Researcher: How does an antibody grip a surface where charged side chains and exposed strand backbone sit beside a nonpolar loop? That is the problem at this site on the capsid protein of Pseudomonas phage PP7.

The target: SKTIVLSVGEATRTLTEIQSTADRQIFEEKVGPLVGRLRLTASLRQNGAKTAYRVNLKLDQADVVDCSTSVCGELPKVRYTQVWSHDVTIVANSTEASRKSLYDLTKSLVATSQVEDLVVNLVPLG

The starting Fv: VH: EVTLKESGPALVKPTQTLTLTCTFSGFSSDISKMTVGWIRQPPGKALEWLANILLYNEKVYNPSLKNRLTISKDTSKNQVVLTMTNMDPVDTATYYCARLKKNIVVVWGQGTMVTVSS VL: DIQMTQSPSSLSASVGDRVTITCLASEDIQNRLAWYQQKPGKAPKLLIYAADNLQSGVPSRFSGSGSGTDYTLTISSLQPEDFATYYCQQHLLYPWTFGGGTKVEIK

Predicted starting complex, target first:
């Protein structure tokens, strides 16, 4: 089955495809940390006029309480989920080079300390 | 370049809780950003992965030992602790702590033999 | 869980022999396979990572190959210090699983 392997520091985490349709794929971390278990939803759709593509990537990070004891029942319970979502609109007649340029700039943006401060420390862009 | 050493009891009675400590020493022994795990080997048998503790204190356990294992990290002491409840004679094994990189064991501790019997 | 089946379980060989050990995964592990050597009374030691990468300090007579579900450790010319038990490990998916081991003995 298809997988996506993410590397963070000295570790890798593997999401396994659990669903695939014509325009949507879902990947999940089947066994992993109880805190921060991952799910990725990816979609690629073209609008009716065929002038644009819509690309969405959504990474869900769940905090799961293990309630296998009698205290909270038999099944794991999700306390909360944090979500990072990318919505990308691509003009249908765009060049591969222009799409690559946007991709490279987006990687650079997310890697800045300013974006890290925004997301991790909840501090406006400085 | 780091050295790992397991410590804990050699003999445990059935139903008791086992606590094992892995102490890191040597160059770059700061464990705050390390991935550390535990693996055991019953006498004459294959290796069995038990648990990992990851970069952001994220913890992963072997599902076959669900609710018996707890792993924690004490960065001030450069120690990782494994606790295993309700010990049984089938848990008799050599227990290794492990320094992990890219999900493989790059440094093994020397191992500590734990025997479970009355 | 991904099952790792290692063969043979034991073999006898002479110094200088070429030795081949196989490891079969129950599903595609995408070259995320490690090989370890373990001598009696000692902790295992990493030999090969990512299927075919030799760990620093490991003699070049050791090599790894394979893809998908089928993987092989080869010792091109067996030396006296190579008599040990060898284990494979997949590290694609938790729980990490090991092969049952291959004991290499002197003939």
């Amino acid at each position: 089955s298809k997988t996506i392997v993410l590397s963070v520091g000295e570790a890798t985490r593997t999401l396994t495809e659990i669903q695939s349709t014509a325009d949507r794929q879902i990947f999940e971390e089947k066994v992993g940390p109880l805190v921060g278990r991952l799910r990725l939803t990816a979609s690629l759709r073209q609008n009716g006029a065929k002038t644009a593509y819509r690309v969405n990537l959504k990474l869900d990070q769940a905090d799961v309480v293990d309630c296998s004891t009698s205290v909270c029942g038999e099944l794991p319970k999700v306390r909360y989920t944090q979500v990072w979502s990318h919505d990308v609109t691509i003009v249908a007649n765009s060049t591969e080079a222009s799409r690559k340029s946007l991709y490279d700039l987006t990687k650079s943006l997310v890697a800045t300390s300013q974006v890290e401060d925004l997301v991790v420390n909840l501090v406006p862009l400085g | 370049e780091v050295t790992l050493k397991e410590s804990g009891p050699a003999l445990v009675k059935p139903t008791q809780t086992l606590t094992l400590t892995c102490t890191f020493s040597g160059f770059s022994s700061d464990i705050s950003k390390m991935t550390v795990g535990w693996i055991r080997q019953p006498p004459g048998k294959a290796l069995e992965w038990l648990a990992n503790i990851l970069l952001y204190n994220e913890k992963v356990y072997n599902p076959s030992l669900k609710n018996r294992l707890t792993i924690s990290k004490d960065t001030s002491k450069n120690q990782v602790v494994l606790t295993m409840t309700n010990m049984d004679p089938v848990d008799t094994a050599t227990y290794y702590c492990a320094r992990l990189k890219k999900n493989i064991v790059v440094v093994w501790g020397q191992g500590t033999m734990v025997t479970v019997s009355s | 869980d991904i099952q790792m089946t290692q063969s043979p379980s034991s073999l006898s060989a002479s110094v200088g022999d070429r030795v081949t050990i196989t490891c079969l995964a129950s599903e595609d592990i995408q070259n995320r396979l490690a090989w370890y050597q373990q001598k009696p009374g000692k902790a295992p030691k990493l030999l090969i990572y990512a299927a075919d990468n030799l760990q620093s300090g490991v003699p070049s007579r050791f090599s790894g190959s394979g893809s998908g579900t089928d993987y092989t450790l080869t010792i091109s010319s067996l030396q006296p210090e190579d008599f040990a038990t060898y284990y494979c490990q997949q590290h694609l998916l938790y729980p990490w699983t090991f092969g049952g081991g291959t004991k290499v003995e002197i003939k």

Modeller: At the start, heavy Arg99 and Glu58 form salt bridges with target Glu10 and Arg13, respectively. Both chains touch the target's Val31–Pro33 loop, and the light chain also meets its strands. Every structure here, and every judgement of binding, is computed rather than measured. Numbering runs sequentially along each chain.

Researcher: Claim: the light L93M mutant is predicted to bind better than the start. Agree or disagree?

Modeller: Agree, slightly, and it becomes the current lead. In CDR-L3, leucine and methionine both rest against target Thr14. The flexible, unbranched methionine may fit a little more comfortably.

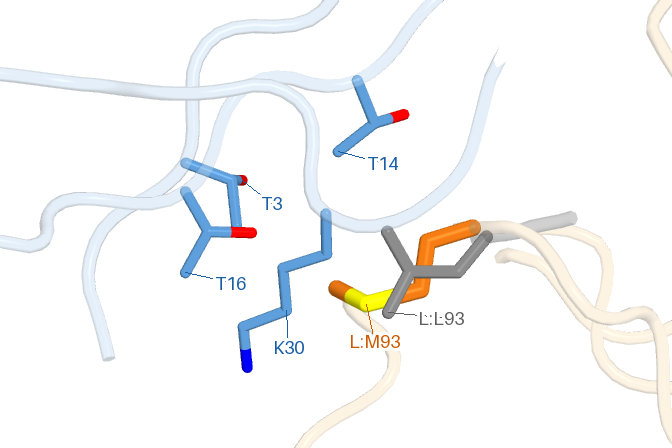
Light L93M, with the old side chain gray, the new one orange, and target Thr3, Thr14, Thr16 and Lys30 blue. The close-ups each come from a single predicted structure, whose polar contacts are dashed; the text goes by what most predictions agree on, which may be fewer bonds.

Researcher: Is heavy E58L worth making?

Modeller: Not for binding; no change is expected, so the current lead stays. This CDR-H2 glutamate pairs with target Arg13 and touches Pro33, while leucine only leans on Arg13. New contacts, including heavy Leu54 against target Ala11, may offset the lost salt bridge.

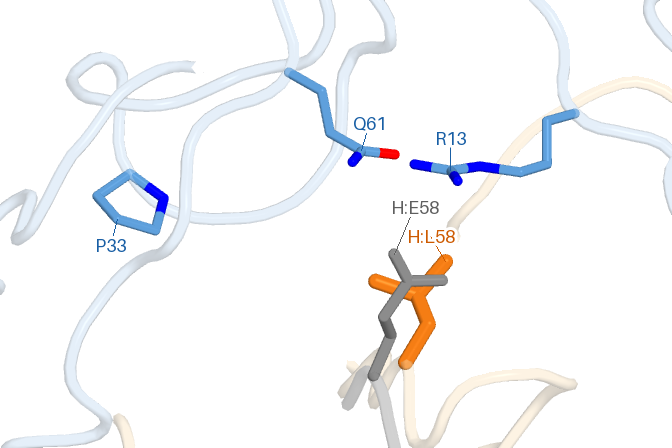
Heavy E58L with target Arg13, Pro33 and Gln61.

Researcher: After light P95I, is the antibody predicted to attach better?

Modeller: No, far less well, so proline stays. This CDR-L3 residue lies against target Val31, and the mutant cannot be placed reliably on the target. Proline restricts the backbone, so its loss may disturb the loop's shape.

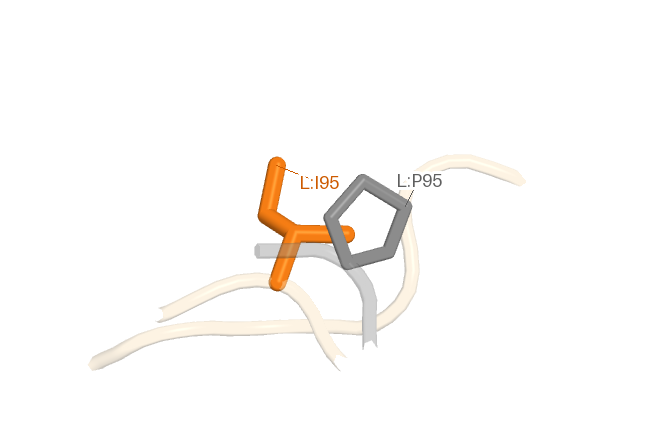
Light P95I, with the old antibody laid onto the new pose and no target residue near enough to draw.

Researcher: With heavy L55Q, would the modelled complex be more or less stable?

Modeller: More stable, and this becomes the current lead. The CDR-H2 leucine grazes target Val8 and Gly9; glutamine also brushes Glu10, while heavy Thr35 loses its backbone hydrogen bond to that glutamate. A polar amide may suit this edge better, though such faint contacts explain little.

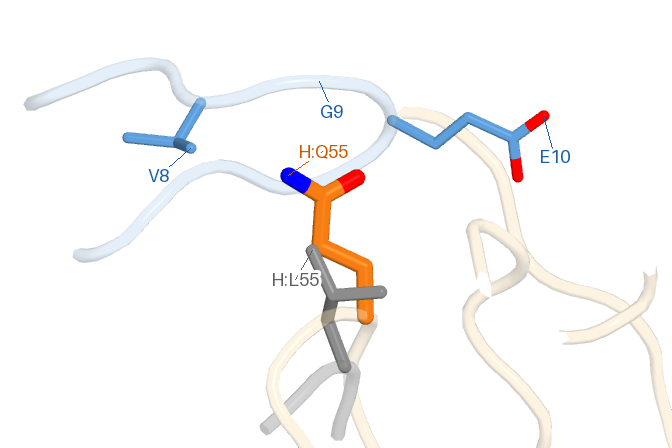
Heavy L55Q with target Val8, Gly9 and Glu10.

Researcher: What does light Q30E do to the predicted strength of the complex?

Modeller: It weakens it greatly and is dropped. The CDR-L1 glutamine hydrogen-bonds to target Thr3, and the mutant has no dependable pose. Glutamate adds charge and removes a hydrogen-bond donor, but there are no new contacts to show whether either matters.

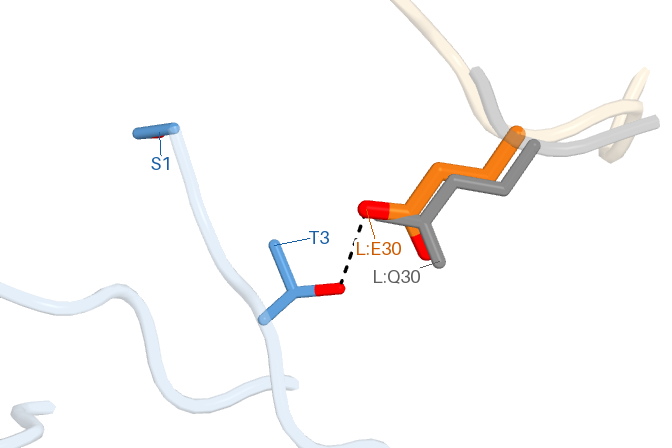
Light Q30E with target Ser1 and Thr3.

Researcher: Would light Q30E+Q55E count as affinity maturation?

Modeller: No, predicted affinity stays flat, and neither mutation is kept. Here light Glu30 does hydrogen-bond to target Thr3, so glutamate can be accommodated. Light position 55, in CDR-L2, has no lasting target contact with either side chain. The contacts don't explain why the pair fares so differently from Q30E alone.

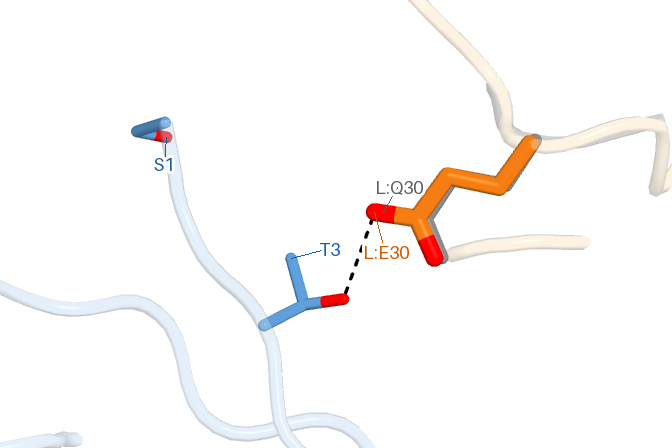
Light Q30E in the double mutant, with target Ser1 and Thr3.

Researcher: Claim: the light P95L mutant is predicted to bind better than the current lead. Agree or disagree?

Modeller: Disagree; it is predicted to bind worse and is set aside. Leucine gives up proline's contact with target Val31, and heavy Lys59 loses its backbone hydrogen bond to target Leu34. Gains such as a salt bridge from light Glu27 to target Lys30 apparently cannot compensate. With isoleucine also unfavorable, proline's shape seems to matter more than hydrophobicity.

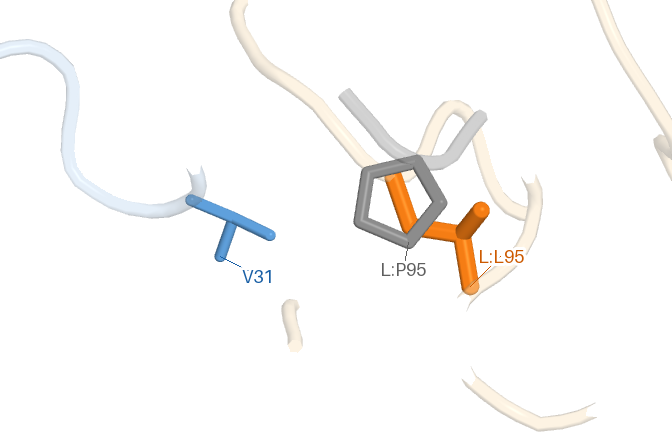
Light P95L with target Val31.

Researcher: I'm thinking about heavy M34E. Worth it?

Modeller: Probably not; binding is predicted to fall sharply, so methionine stays. It sits in CDR-H1, just reaching target Glu10, and the mutant finds no convincing placement. Repulsion between neighboring carboxylates is a plausible cause.

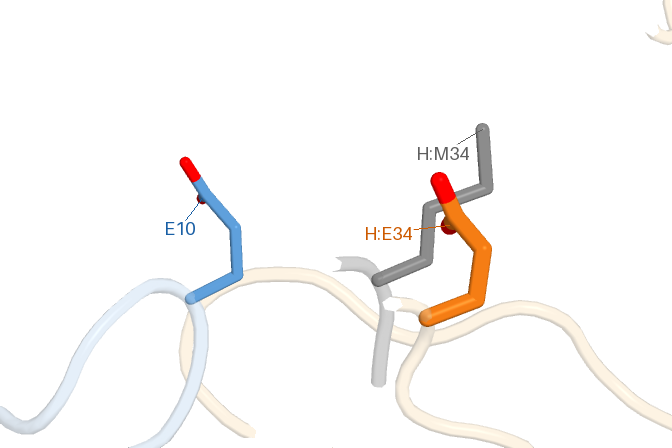
Heavy M34E with target Glu10.

Researcher: Is attachment expected to improve after light N53T?

Modeller: No, it is about as before, and the current lead stands. Neither side chain at this CDR-L2 position steadily engages the target. Elsewhere, heavy Thr35 regains its bond to target Glu10 and light Arg32 leaves target Val5, among shifts with no evident net benefit.

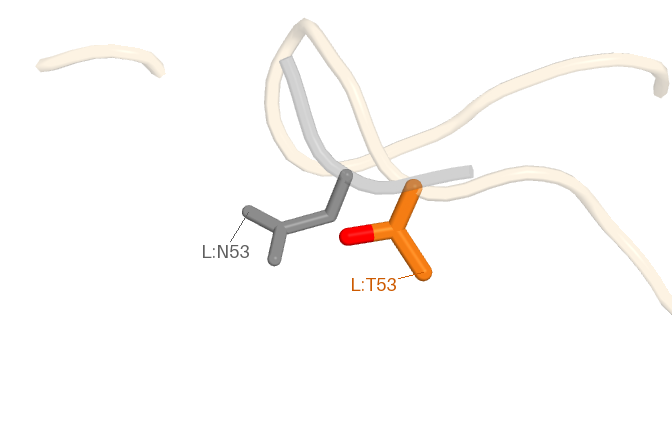
Light N53T, with no target residue close enough to show.

Researcher: If heavy E58L + light R32Y went in, would the modelled complex be more or less stable?

Modeller: About equally stable, so the pair is not adopted. Heavy Leu58 gives up the salt bridge to target Arg13, keeps Pro33 and adds Val35. In CDR-L1, light Tyr32 meets target Val5 as arginine does. Added nonpolar contact may balance the lost charge pair, but the two effects cannot be separated here.

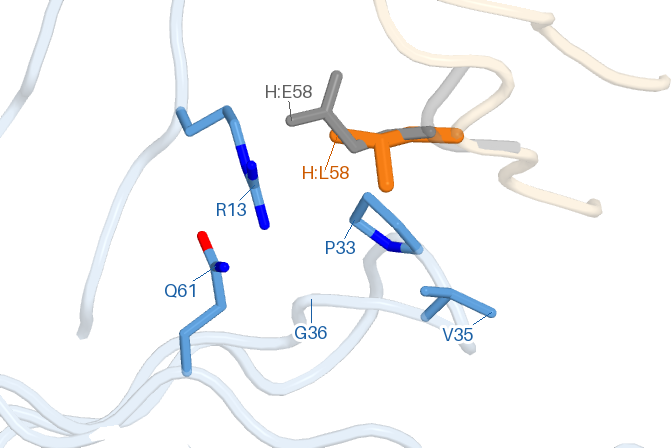
Heavy E58L in the double mutant, with target Arg13, Pro33, Val35, Gly36 and Gln61.

Researcher: What does heavy V60W do to the computed strength of the complex?

Modeller: Nothing notable, so valine stays. It sits in CDR-H2 against target Gly32 and Pro33, whereas tryptophan reaches Arg13, Glu29 and Val31. The antibody shifts, and heavy Lys59 and Tyr61 let go of target Leu34. The extra bulk seems only to exchange one set of contacts for another.

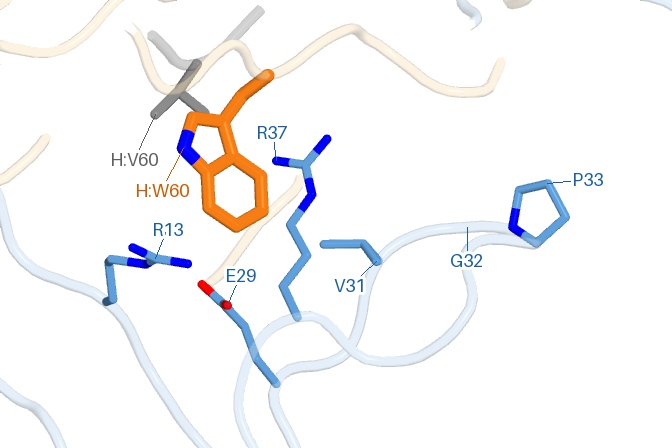
Heavy V60W with target Arg13, Glu29, Val31, Gly32, Pro33 and Arg37.

Researcher: Would light Q30N+R32Y be an affinity-maturing change?

Modeller: No, expected affinity is level, and the current lead is unchanged. The shorter light Asn30 only skims target Thr3, losing the hydrogen bond, while light Tyr32 keeps the contact with target Val5. The heavy chain again loses contacts with target Leu34.

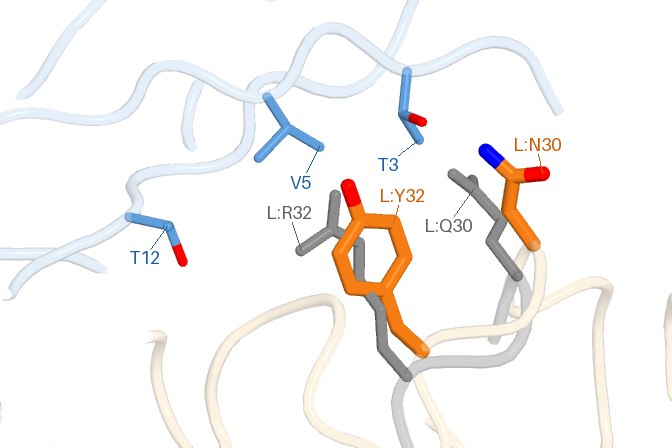
Light Q30N+R32Y with target Thr3, Val5 and Thr12.

Researcher: Claim: heavy L54E + light M93P gives a better predicted binder than the current lead. Agree or disagree?

Modeller: Disagree; the prediction is far worse, and both are discarded. Beforehand, heavy Leu54 in CDR-H2 grazes target Arg13 and light Met93 rests on target Thr14; afterward, no trustworthy pose emerges. Glutamate may be costly to bury, or proline may distort CDR-L3, but neither can be singled out.

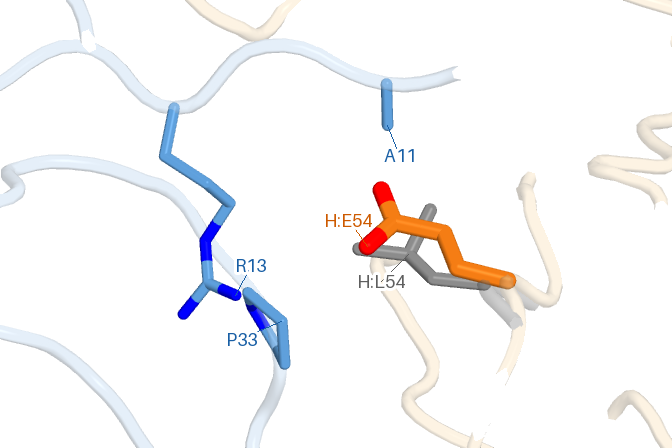
Heavy L54E in the double mutant, with target Ala11, Arg13 and Pro33.

Researcher: Is light R32Y worth making alone?

Modeller: Probably, yes. A slight gain in binding is predicted, making this the current lead. Both side chains touch target Val5, but an aromatic ring may suit that nonpolar partner better than charged arginine, even though heavy Tyr61 loses contact with target Leu34. The accompanying mutations may mask so small a benefit in the earlier pairs.

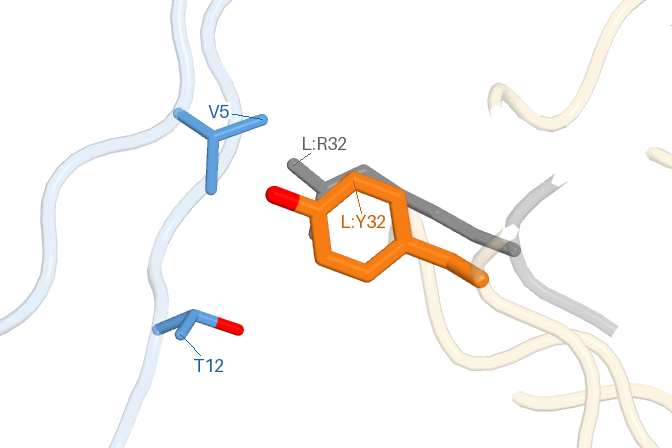
Light R32Y with target Val5 and Thr12.

Researcher: After heavy Y61N+N103G, is the antibody predicted to attach better?

Modeller: Yes, it is, and both are kept. Heavy position 61, in CDR-H2, only brushes target Val31 before and after. In CDR-H3, heavy Gly103 gives up asparagine's hydrogen bonds to target Thr12, while heavy Thr35 gains packing against target Glu10. Glycine might let its loop settle differently, but neither mutation appears alone, so the credit belongs to the pair.

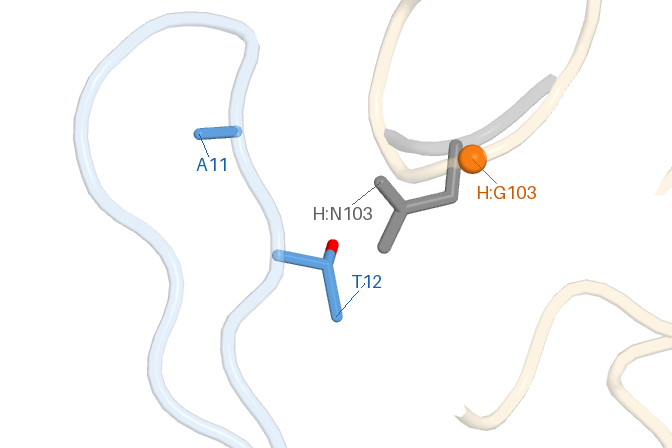
Heavy N103G in the double mutant, with target Ala11 and Thr12.

Researcher: Which design comes out best overall?

Modeller: The one carrying heavy L55Q+Y61N+N103G and light R32Y+L93M. It is predicted to bind far better than the start, with moderate confidence in its modelled interface.

Its sequence: VH: EVTLKESGPALVKPTQTLTLTCTFSGFSSDISKMTVGWIRQPPGKALEWLANILQYNEKVNNPSLKNRLTISKDTSKNQVVLTMTNMDPVDTATYYCARLKKGIVVVWGQGTMVTVSS VL: DIQMTQSPSSLSASVGDRVTITCLASEDIQNYLAWYQQKPGKAPKLLIYAADNLQSGVPSRFSGSGSGTDYTLTISSLQPEDFATYYCQQHLMYPWTFGGGTKVEIK

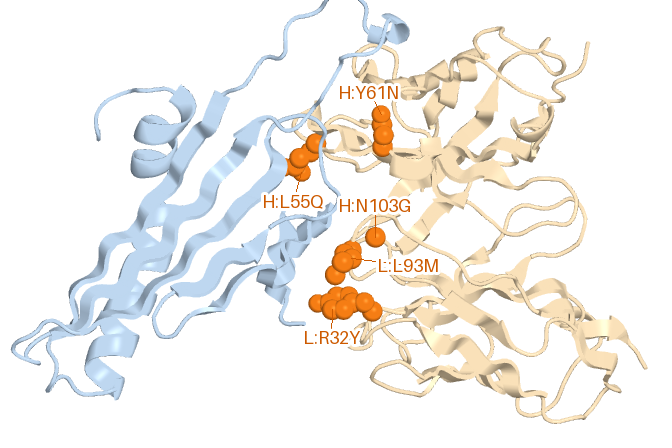
The whole final complex, with the target pale blue, the antibody pale orange, and side chains that differ from the start as orange spheres.

Researcher: So what does this target want from a binder?

Modeller: The predictions favor surrounding target Glu10 with a positive partner, heavy Arg99, and backbone hydrogen bonds from heavy Thr35 and Lys102, with polar heavy Gln55 nearby. Along the strands, they favor aromatic light Tyr32 on target Val5 and flexible light Met93 on target Thr14, while light Gln30 hydrogen-bonds to target Thr3.

The target's Val31–Pro33 loop takes largely nonpolar packing from heavy Val60 and Pro63 and light Tyr94 and Pro95. Heavy Glu58 pairs with target Arg13, though leucine does about as well, and extra bulk at heavy position 60 brings no gain. The smaller heavy Asn61 and Gly103 are favored together.

The predictions argue against replacing light Pro95 with isoleucine or leucine, putting glutamate at heavy position 34, making light Q30E alone, or combining heavy L54E with light M93P.